Interviewer: What surface of the target does the binder cover?

Designer: A patch of helices, strands and loops, rich in histidine, arginine and lysine, on a Phage-Barnase-EndoU-ColicinE5/D-RelE like nuclease 4 domain-containing protein. All structures and changes in binding here are computed, not measured.

Interviewer: The target sequence is: MELRDLVEDYREKFVGKSCQVSTNYKNLSQIVVSFQTTDLHHLLGLHKLTNDYASKTIEQIIVGTFIIENFKGNSNFREVKERISLYPFIIDIFIHQATDYCVIRKDLSRNTMNLDLIFFEGNKREVTVLGLRRSKEGIYRLVTLHRSLAKKYARVRKTKITQIKWL

The starting 67-residue minibinder is: GESEYAALVRRTRKLAKRLLREARRRFAESGISNEEFLENFRHFYIEQFTEDEAPVFHEVIEEEADQ

In silico complex, binder last:
């Protein structure tokens, strides 16, 4: 999937909508996730390729003046390309509802990104991770999408997702 | 006198606030919301902070969000 196509798909399927995630943890029985186009900037690591703010970079992608291949020489180029390839995981979580477990903040270690919730899935070697952060108003936003070693999450306490409902 | 943790907090806050001022000047004419600015700022600079510094960095950002 090309970057512009990804941005348009996210705008069509997610932006302006909200999703309710229910879990079996009583203090997080229901959470609300909101989606904005600017989420994609840090989800895909575009902030690592340019010093421009999210809404500017996203507009440049839409109009065709931001061309990812111009950054082949950047040390972060490969990581950004990888994150673009992981976008289907977001579809799997919220559209297909194919993920049964999450990890809540209290069970995260070494949480330098200050995440409140993660989803992860993969095989014995590596997993795809989607990280979310809660605002002070209580709304969760998508923050990071990346690949990680499966060992990092092998012994982490998991919380069961009981329902995902579009609002 | 000053503990190692207190020195870490003071040093981290000083750096984070300096970076914030520089970033605000750079994007002064952008017209973006404070929310968008601070989220961009967080992602631009979080990797410059160690695991022990990261909570302090996030606290500075939350203080700016409350103003």
């Amino acid at each position: 999937m090309e970057l512009r196509d990804l941005v348009e798909d996210y705008r069509e399927k997610f932006v302006g909508k909200s999703c309710q995630v229910s879990t079996n943890y009583k203090n997080l029985s229901q959470i609300v996730v909101s989606f904005q186009t600017t989420d994609l900037h840090h989800l895909l690591g575009l902030h690592k390729l340019t010093n421009d703010y999210a809404s500017k970079t996203i507009e440049q992608i839409i109009v065709g003046t931001f061309i990812i291949e111009n950054f082949k020489g950047n040390s972060n180029f490969r990581e950004v390309k990888e994150r673009i390839s992981l976008y289907p995981f977001i579809i799997d979580i919220f559209i297909h509802q194919a993920t049964d477990y999450c990890v809540i903040r209290k069970d995260l270690s070494r949480n330098t990104m200050n995440l409140d919730l993660i989803f992860f899935e993969g095989n014995k070697r590596e997993v795809t991770v989607l990280g979310l952060r809660r605002s002070k108003e209580g709304i969760y936003r998508l923050v990071t999408l990346h690949r990680s070693l499966a060992k990092k999450y092998a012994r982490v306490r998991k919380t069961k997702i009981t329902q995902i409902k579009w609002l | 006198g000053e503990s190692e943790y207190a020195a870490l907090v003071r040093r981290t806050r000083k750096l984070a606030k300096r970076l914030l001022r520089e970033a605000r000047r750079r994007f002064a004419e952008s017209g973006i919301s404070n929310e968008e600015f601070l989220e961009n700022f967080r992602h631009f600079y979080i990797e410059q902070f160690t695991e022990d510094e990261a909570p302090v960095f996030h606290e500075v950002i939350e203080e700016e969000a409350d103003q």

Each trial mutates the parent, the best binder so far. Is glutamate 36 to glutamine better, worse or a tie?

Designer: Far worse, by prediction. From the binder's second helix, Glu36 hydrogen-bonds to target Ser55, including its backbone. The variant has no reliable placement, suggesting a neutral amide cannot replace the carboxylate.

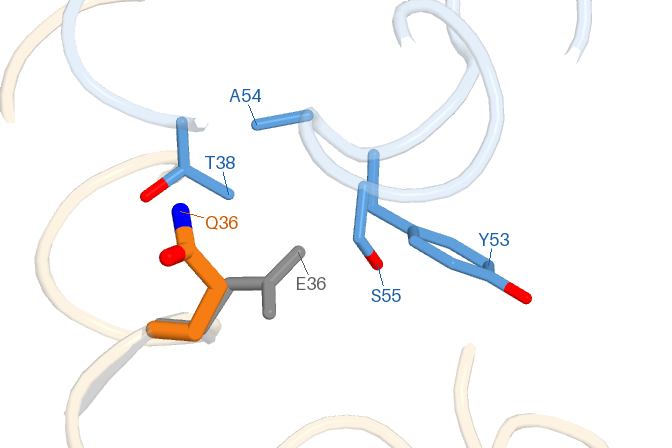
Glutamate 36 to glutamine overlaid on the parent's pose near Ala54 and Ser55, with the old side chain gray, the new orange and target residues blue. These views use one predicted model apiece and draw its polar contacts as dashes; some don't hold up in repeat predictions, and the text doesn't count them.

Interviewer: What happens to affinity with glutamate 47 to leucine?

Designer: Predicted affinity falls sharply. Leucine cannot keep this second-helix residue's salt bridge to target Lys48, and no dependable complex emerges.

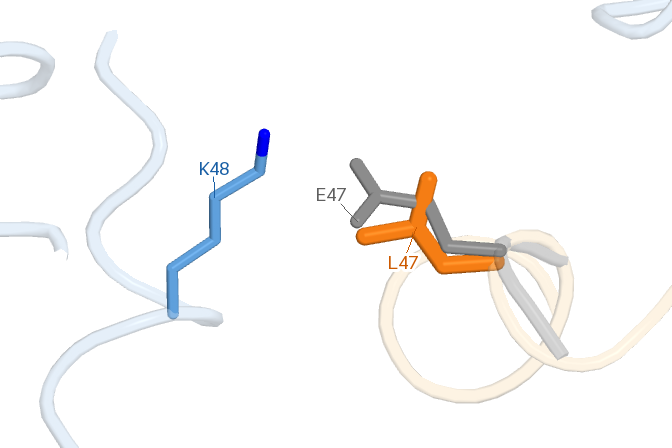
Glutamate 47 to leucine overlaid on the parent's pose, beside Lys48.

Interviewer: How does phenylalanine 44 to isoleucine rank against the parent?

Designer: They look equivalent in the model, so the parent stays. Phe44, also in helix two, rests against target His47 and Asn51, while isoleucine only grazes His47. The ring seems dispensable.

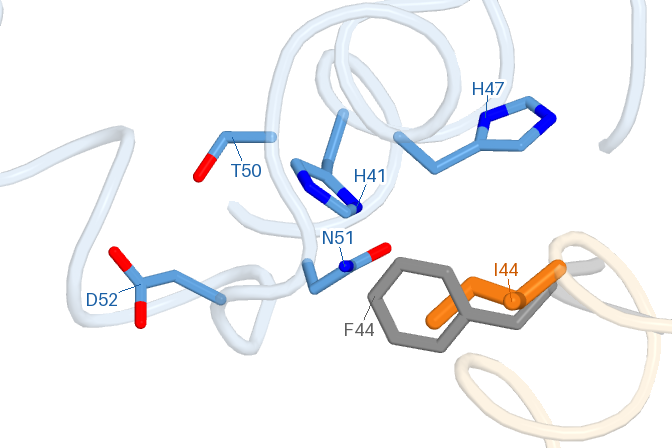
Phenylalanine 44 to isoleucine, near His47 and Asn51.

Interviewer: Does glutamate 47 to arginine raise binding?

Designer: No, predicted binding drops steeply. The placement becomes uncertain, plausibly because a positive charge now faces target Lys48 where a salt bridge was.

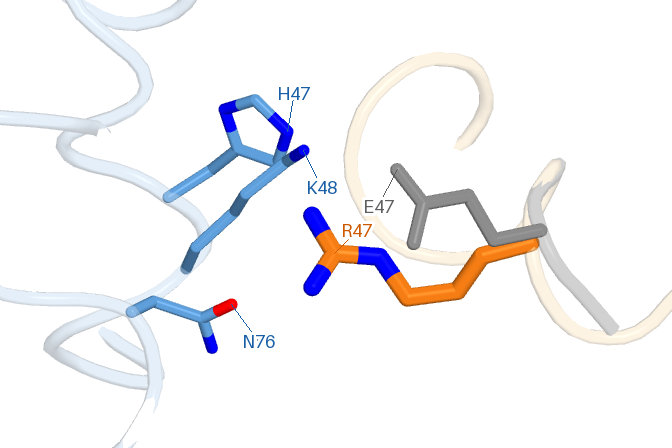
Glutamate 47 to arginine overlaid on the parent's pose, near His47 and Lys48.

Interviewer: Which way does glutamate 51 to serine move binding?

Designer: Far downward, in the prediction. This loop glutamate lies against target Arg110 and Thr112. The variant finds no convincing fit, perhaps because serine lacks both reach and negative charge.

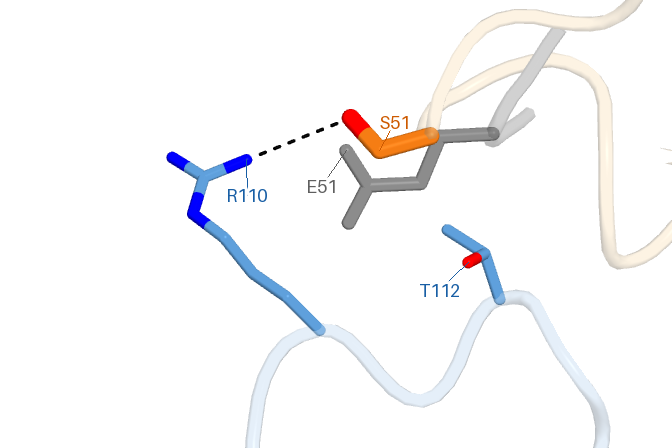
Glutamate 51 to serine, near Arg110 and Thr112.

Interviewer: Would asparagine 40 to alanine push affinity up or down?

Designer: Down, by a large computed margin. Asn40, in helix two, hydrogen-bonds to target His41 and the Ala54 backbone and leans on Tyr53. A methyl side chain offers no hydrogen bonds, which may explain why the binder is no longer reliably placed.

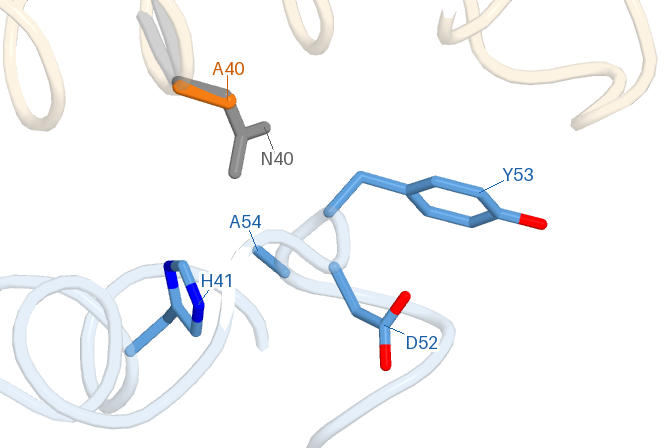
Asparagine 40 to alanine overlaid on the parent's pose, near His41, Tyr53 and Ala54.

Interviewer: Better, worse or a tie for phenylalanine 44 to methionine?

Designer: Predicted better, and it becomes the parent. Methionine gives up target His47 but keeps Asn51. Binder Arg26 now also meets Asn51, and binder Asp66 nestles against target Lys136. A flexible side chain may let the surfaces settle together.

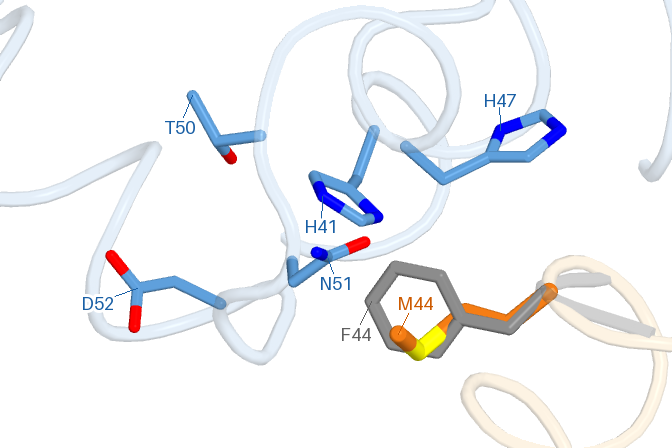
Phenylalanine 44 to methionine, near His47 and Asn51.

Interviewer: What happens with isoleucine 32 to valine, histidine 43 to glutamine and glutamate 47 to aspartate together?

Designer: Modelled affinity falls. Val32, in a loop, still touches target Tyr53. Gln43, in helix two, keeps target His42 and His47 and hydrogen-bonds to the Val143 backbone. The shorter Asp47 hardly reaches target Lys48, and binder Asn40 trades Tyr53 and Ala54 for His42. The lost salt bridge is a suspect, but no mutation is isolated.

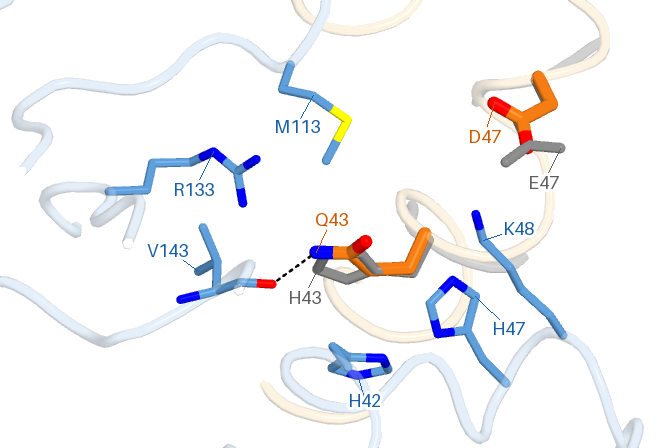
Histidine 43 to glutamine and glutamate 47 to aspartate, near His42, His47, Lys48 and Val143.

Interviewer: Rank isoleucine 32 to methionine, glutamate 35 to glutamine and aspartate 66 to histidine, combined, against the parent.

Designer: The parent is predicted to bind far more strongly. Its Ile32 covers target Tyr53, while Glu35 in helix two and Asp66 in helix three pair with target Arg141 and Lys136. The variant has no trustworthy pose. Removing those acids could explain it, though Met32 may contribute.

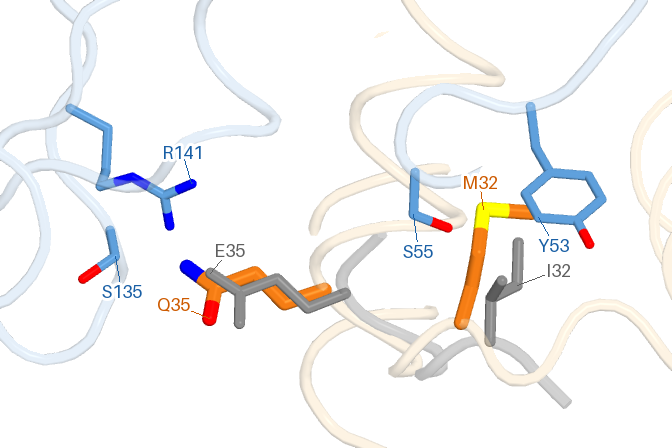
Isoleucine 32 to methionine and glutamate 35 to glutamine, near Tyr53 and Arg141.

Interviewer: Does alanine 23 to leucine raise binding?

Designer: It does in the model, making this the parent. Neither residue, in helix one, steadily touches the target, and the recently gained packing by binder Arg26 and Asp66 disappears. Contacts don't explain the gain; leucine might firm up the binder's fold.

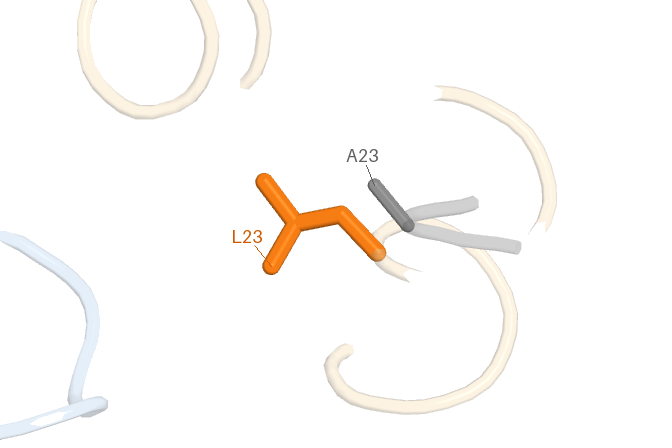
Alanine 23 to leucine, with no target residue close enough to draw.

Interviewer: In what direction does histidine 58 to valine take binding?

Designer: Steeply downward, as computed. From helix three, His58 hydrogen-bonds to the backbone of target Thr112 and contacts Met113 and Asn114. Valine keeps only Asn114. Despite new contacts elsewhere, binder Glu51 and Ala54 leave Thr112, and binder Glu39 loses its salt bridge to target Arg133. The histidine probably anchors this side.

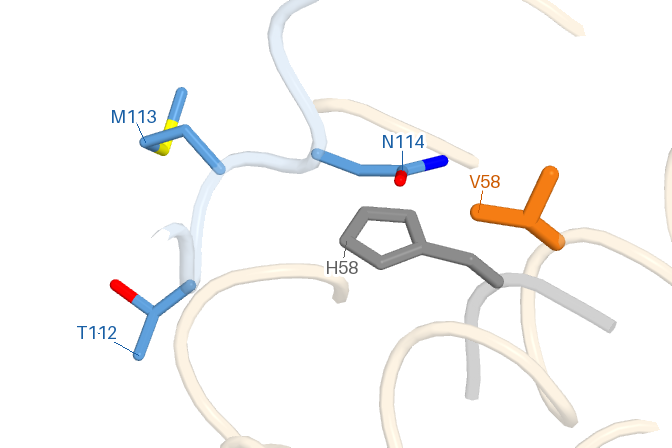
Histidine 58 to valine, near Thr112, Met113 and Asn114.

Interviewer: What's your opinion of serine 33 to proline, up or down?

Designer: Neither, the prediction suggests, so the parent stands. This loop position has no lasting target contact with either residue and apparently tolerates proline's rigidity.

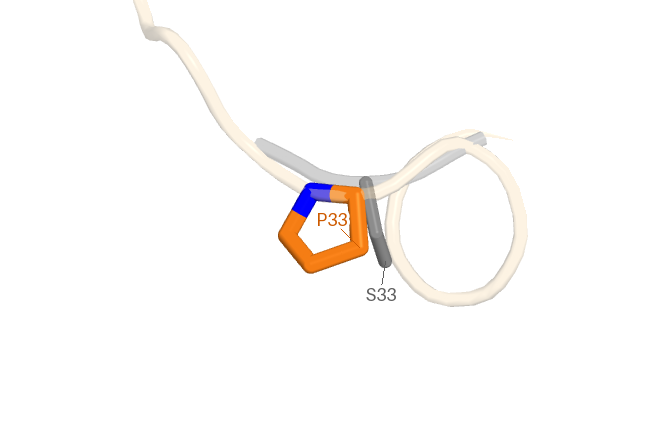
Serine 33 to proline, with no target residue close enough to draw.

Interviewer: How would you tag leucine 15 to glutamine, serine 33 to proline and asparagine 40 to aspartate together?

Designer: Better, by prediction, and all three carry forward. Gln15, in helix one, and Pro33 make no steady target contact. In the parent, Asn40 touches target Tyr53 and bonds to the Asp52 and Ala54 backbones. Asp40 drops Asp52, keeps the others and hydrogen-bonds to target His42, while binder His43 loses a backbone bond to target His47. A carboxylate may suit this histidine-rich spot, but the credit cannot be separated.

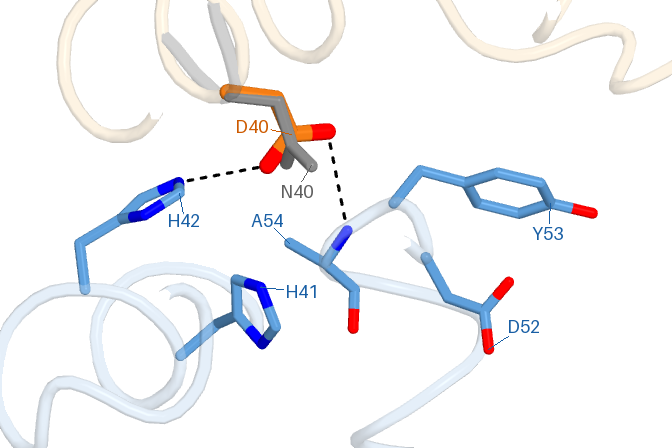
Asparagine 40 to aspartate, near His42, Asp52, Tyr53 and Ala54.

Interviewer: What does glutamate 36 to arginine do to affinity?

Designer: Expected affinity falls a long way. Arginine abandons target Ala54 and Ser55, hydrogen-bonds to Thr38 instead and sits near target Arg141, which probably repels it. Binder Glu35 also nears a like charge, target Glu137.

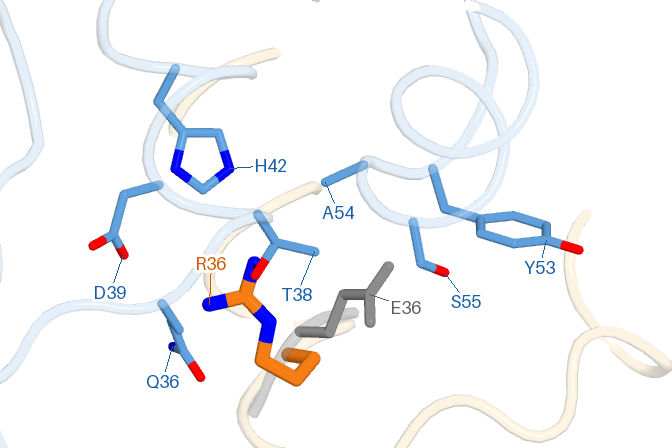
Glutamate 36 to arginine, near Thr38, Ala54 and Ser55.

Interviewer: Which binds more strongly, glutamate 36 to aspartate or the parent?

Designer: The parent, by a wide predicted margin. Aspartate loses target Ser55 and merely brushes His42. Binder Glu35 also loses target Arg141, and binder His58 loses Met113. With glutamine and arginine, this suggests the position needs both glutamate's charge and its length.

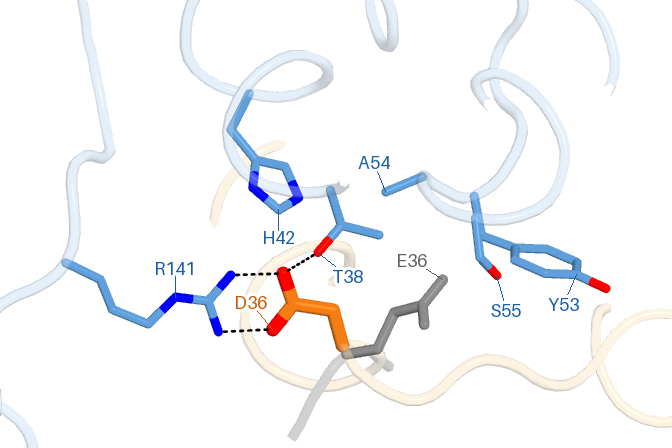
Glutamate 36 to aspartate, near His42, Ser55 and Arg141.

Interviewer: Do aspartate 40 to leucine, methionine 44 to tyrosine and glutamate 51 to histidine together raise binding?

Designer: No, they lower computed binding greatly, leaving no credible pose. Leucine cannot make Asp40's side-chain hydrogen bonds, tyrosine adds bulk by target Asn51, and histidine removes the acid that now forms a salt bridge with target Arg110. Any of these could be responsible.

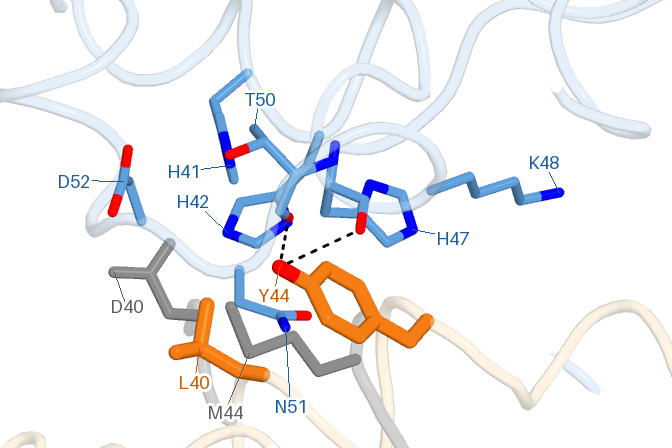
Aspartate 40 to leucine and methionine 44 to tyrosine, near His42 and Asn51.

Interviewer: Where does arginine 26 to methionine move binding?

Designer: Far downward, by prediction, with no reliable placement. Arg26, in helix one, only skims target Asn51, so its contacts don't account for the loss.

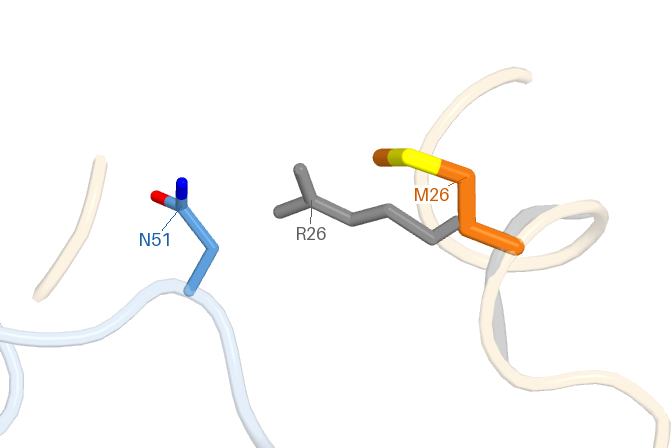
Arginine 26 to methionine overlaid on the parent's pose, beside Asn51.

Interviewer: Which design is best overall?

Designer: The one carrying Gln15, Leu23, Pro33, Asp40 and Met44. It is predicted to bind far better than the start, with a confidently modelled interface.

Its sequence is: GESEYAALVRRTRKQAKRLLRELRRRFAESGIPNEEFLEDFRHMYIEQFTEDEAPVFHEVIEEEADQ

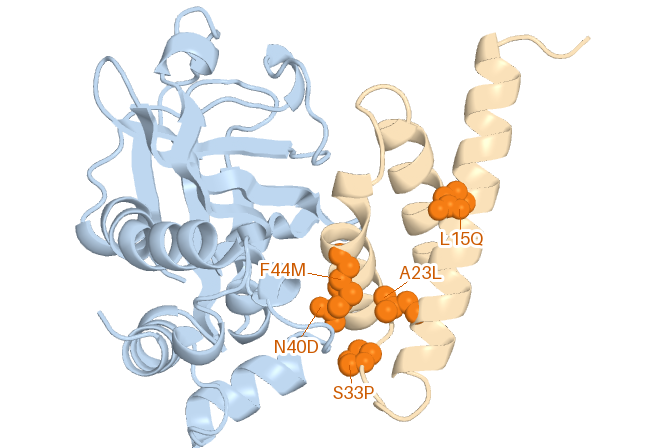
The final complex, target pale blue and binder pale orange, with side chains that differ from the start as orange spheres.

Interviewer: What does this target want from a binder?

Designer: The predictions favor well-placed acids, chiefly on helix two: binder Glu36 at target Ser55, Glu47 at Lys48 and, from the loop, Glu51 at Arg110. Binder Glu35, Glu39 and Asp66 add salt bridges to target Arg141, Arg133 and Lys136, though none is tested alone.

They also favor a compact hydrogen-bonding residue at binder position 40, histidine at 58 against the target's Thr112 backbone, and methionine at 44. Binder Phe27 and Ile32 provide hydrophobic cover for target Tyr53. Leu23 and Arg26 appear worth keeping despite little or no target contact.

Avoid neutralizing or reversing the charges at 36, 47 and 51, shortening those side chains, or stripping the hydrogen-bonding groups from 40 and 58.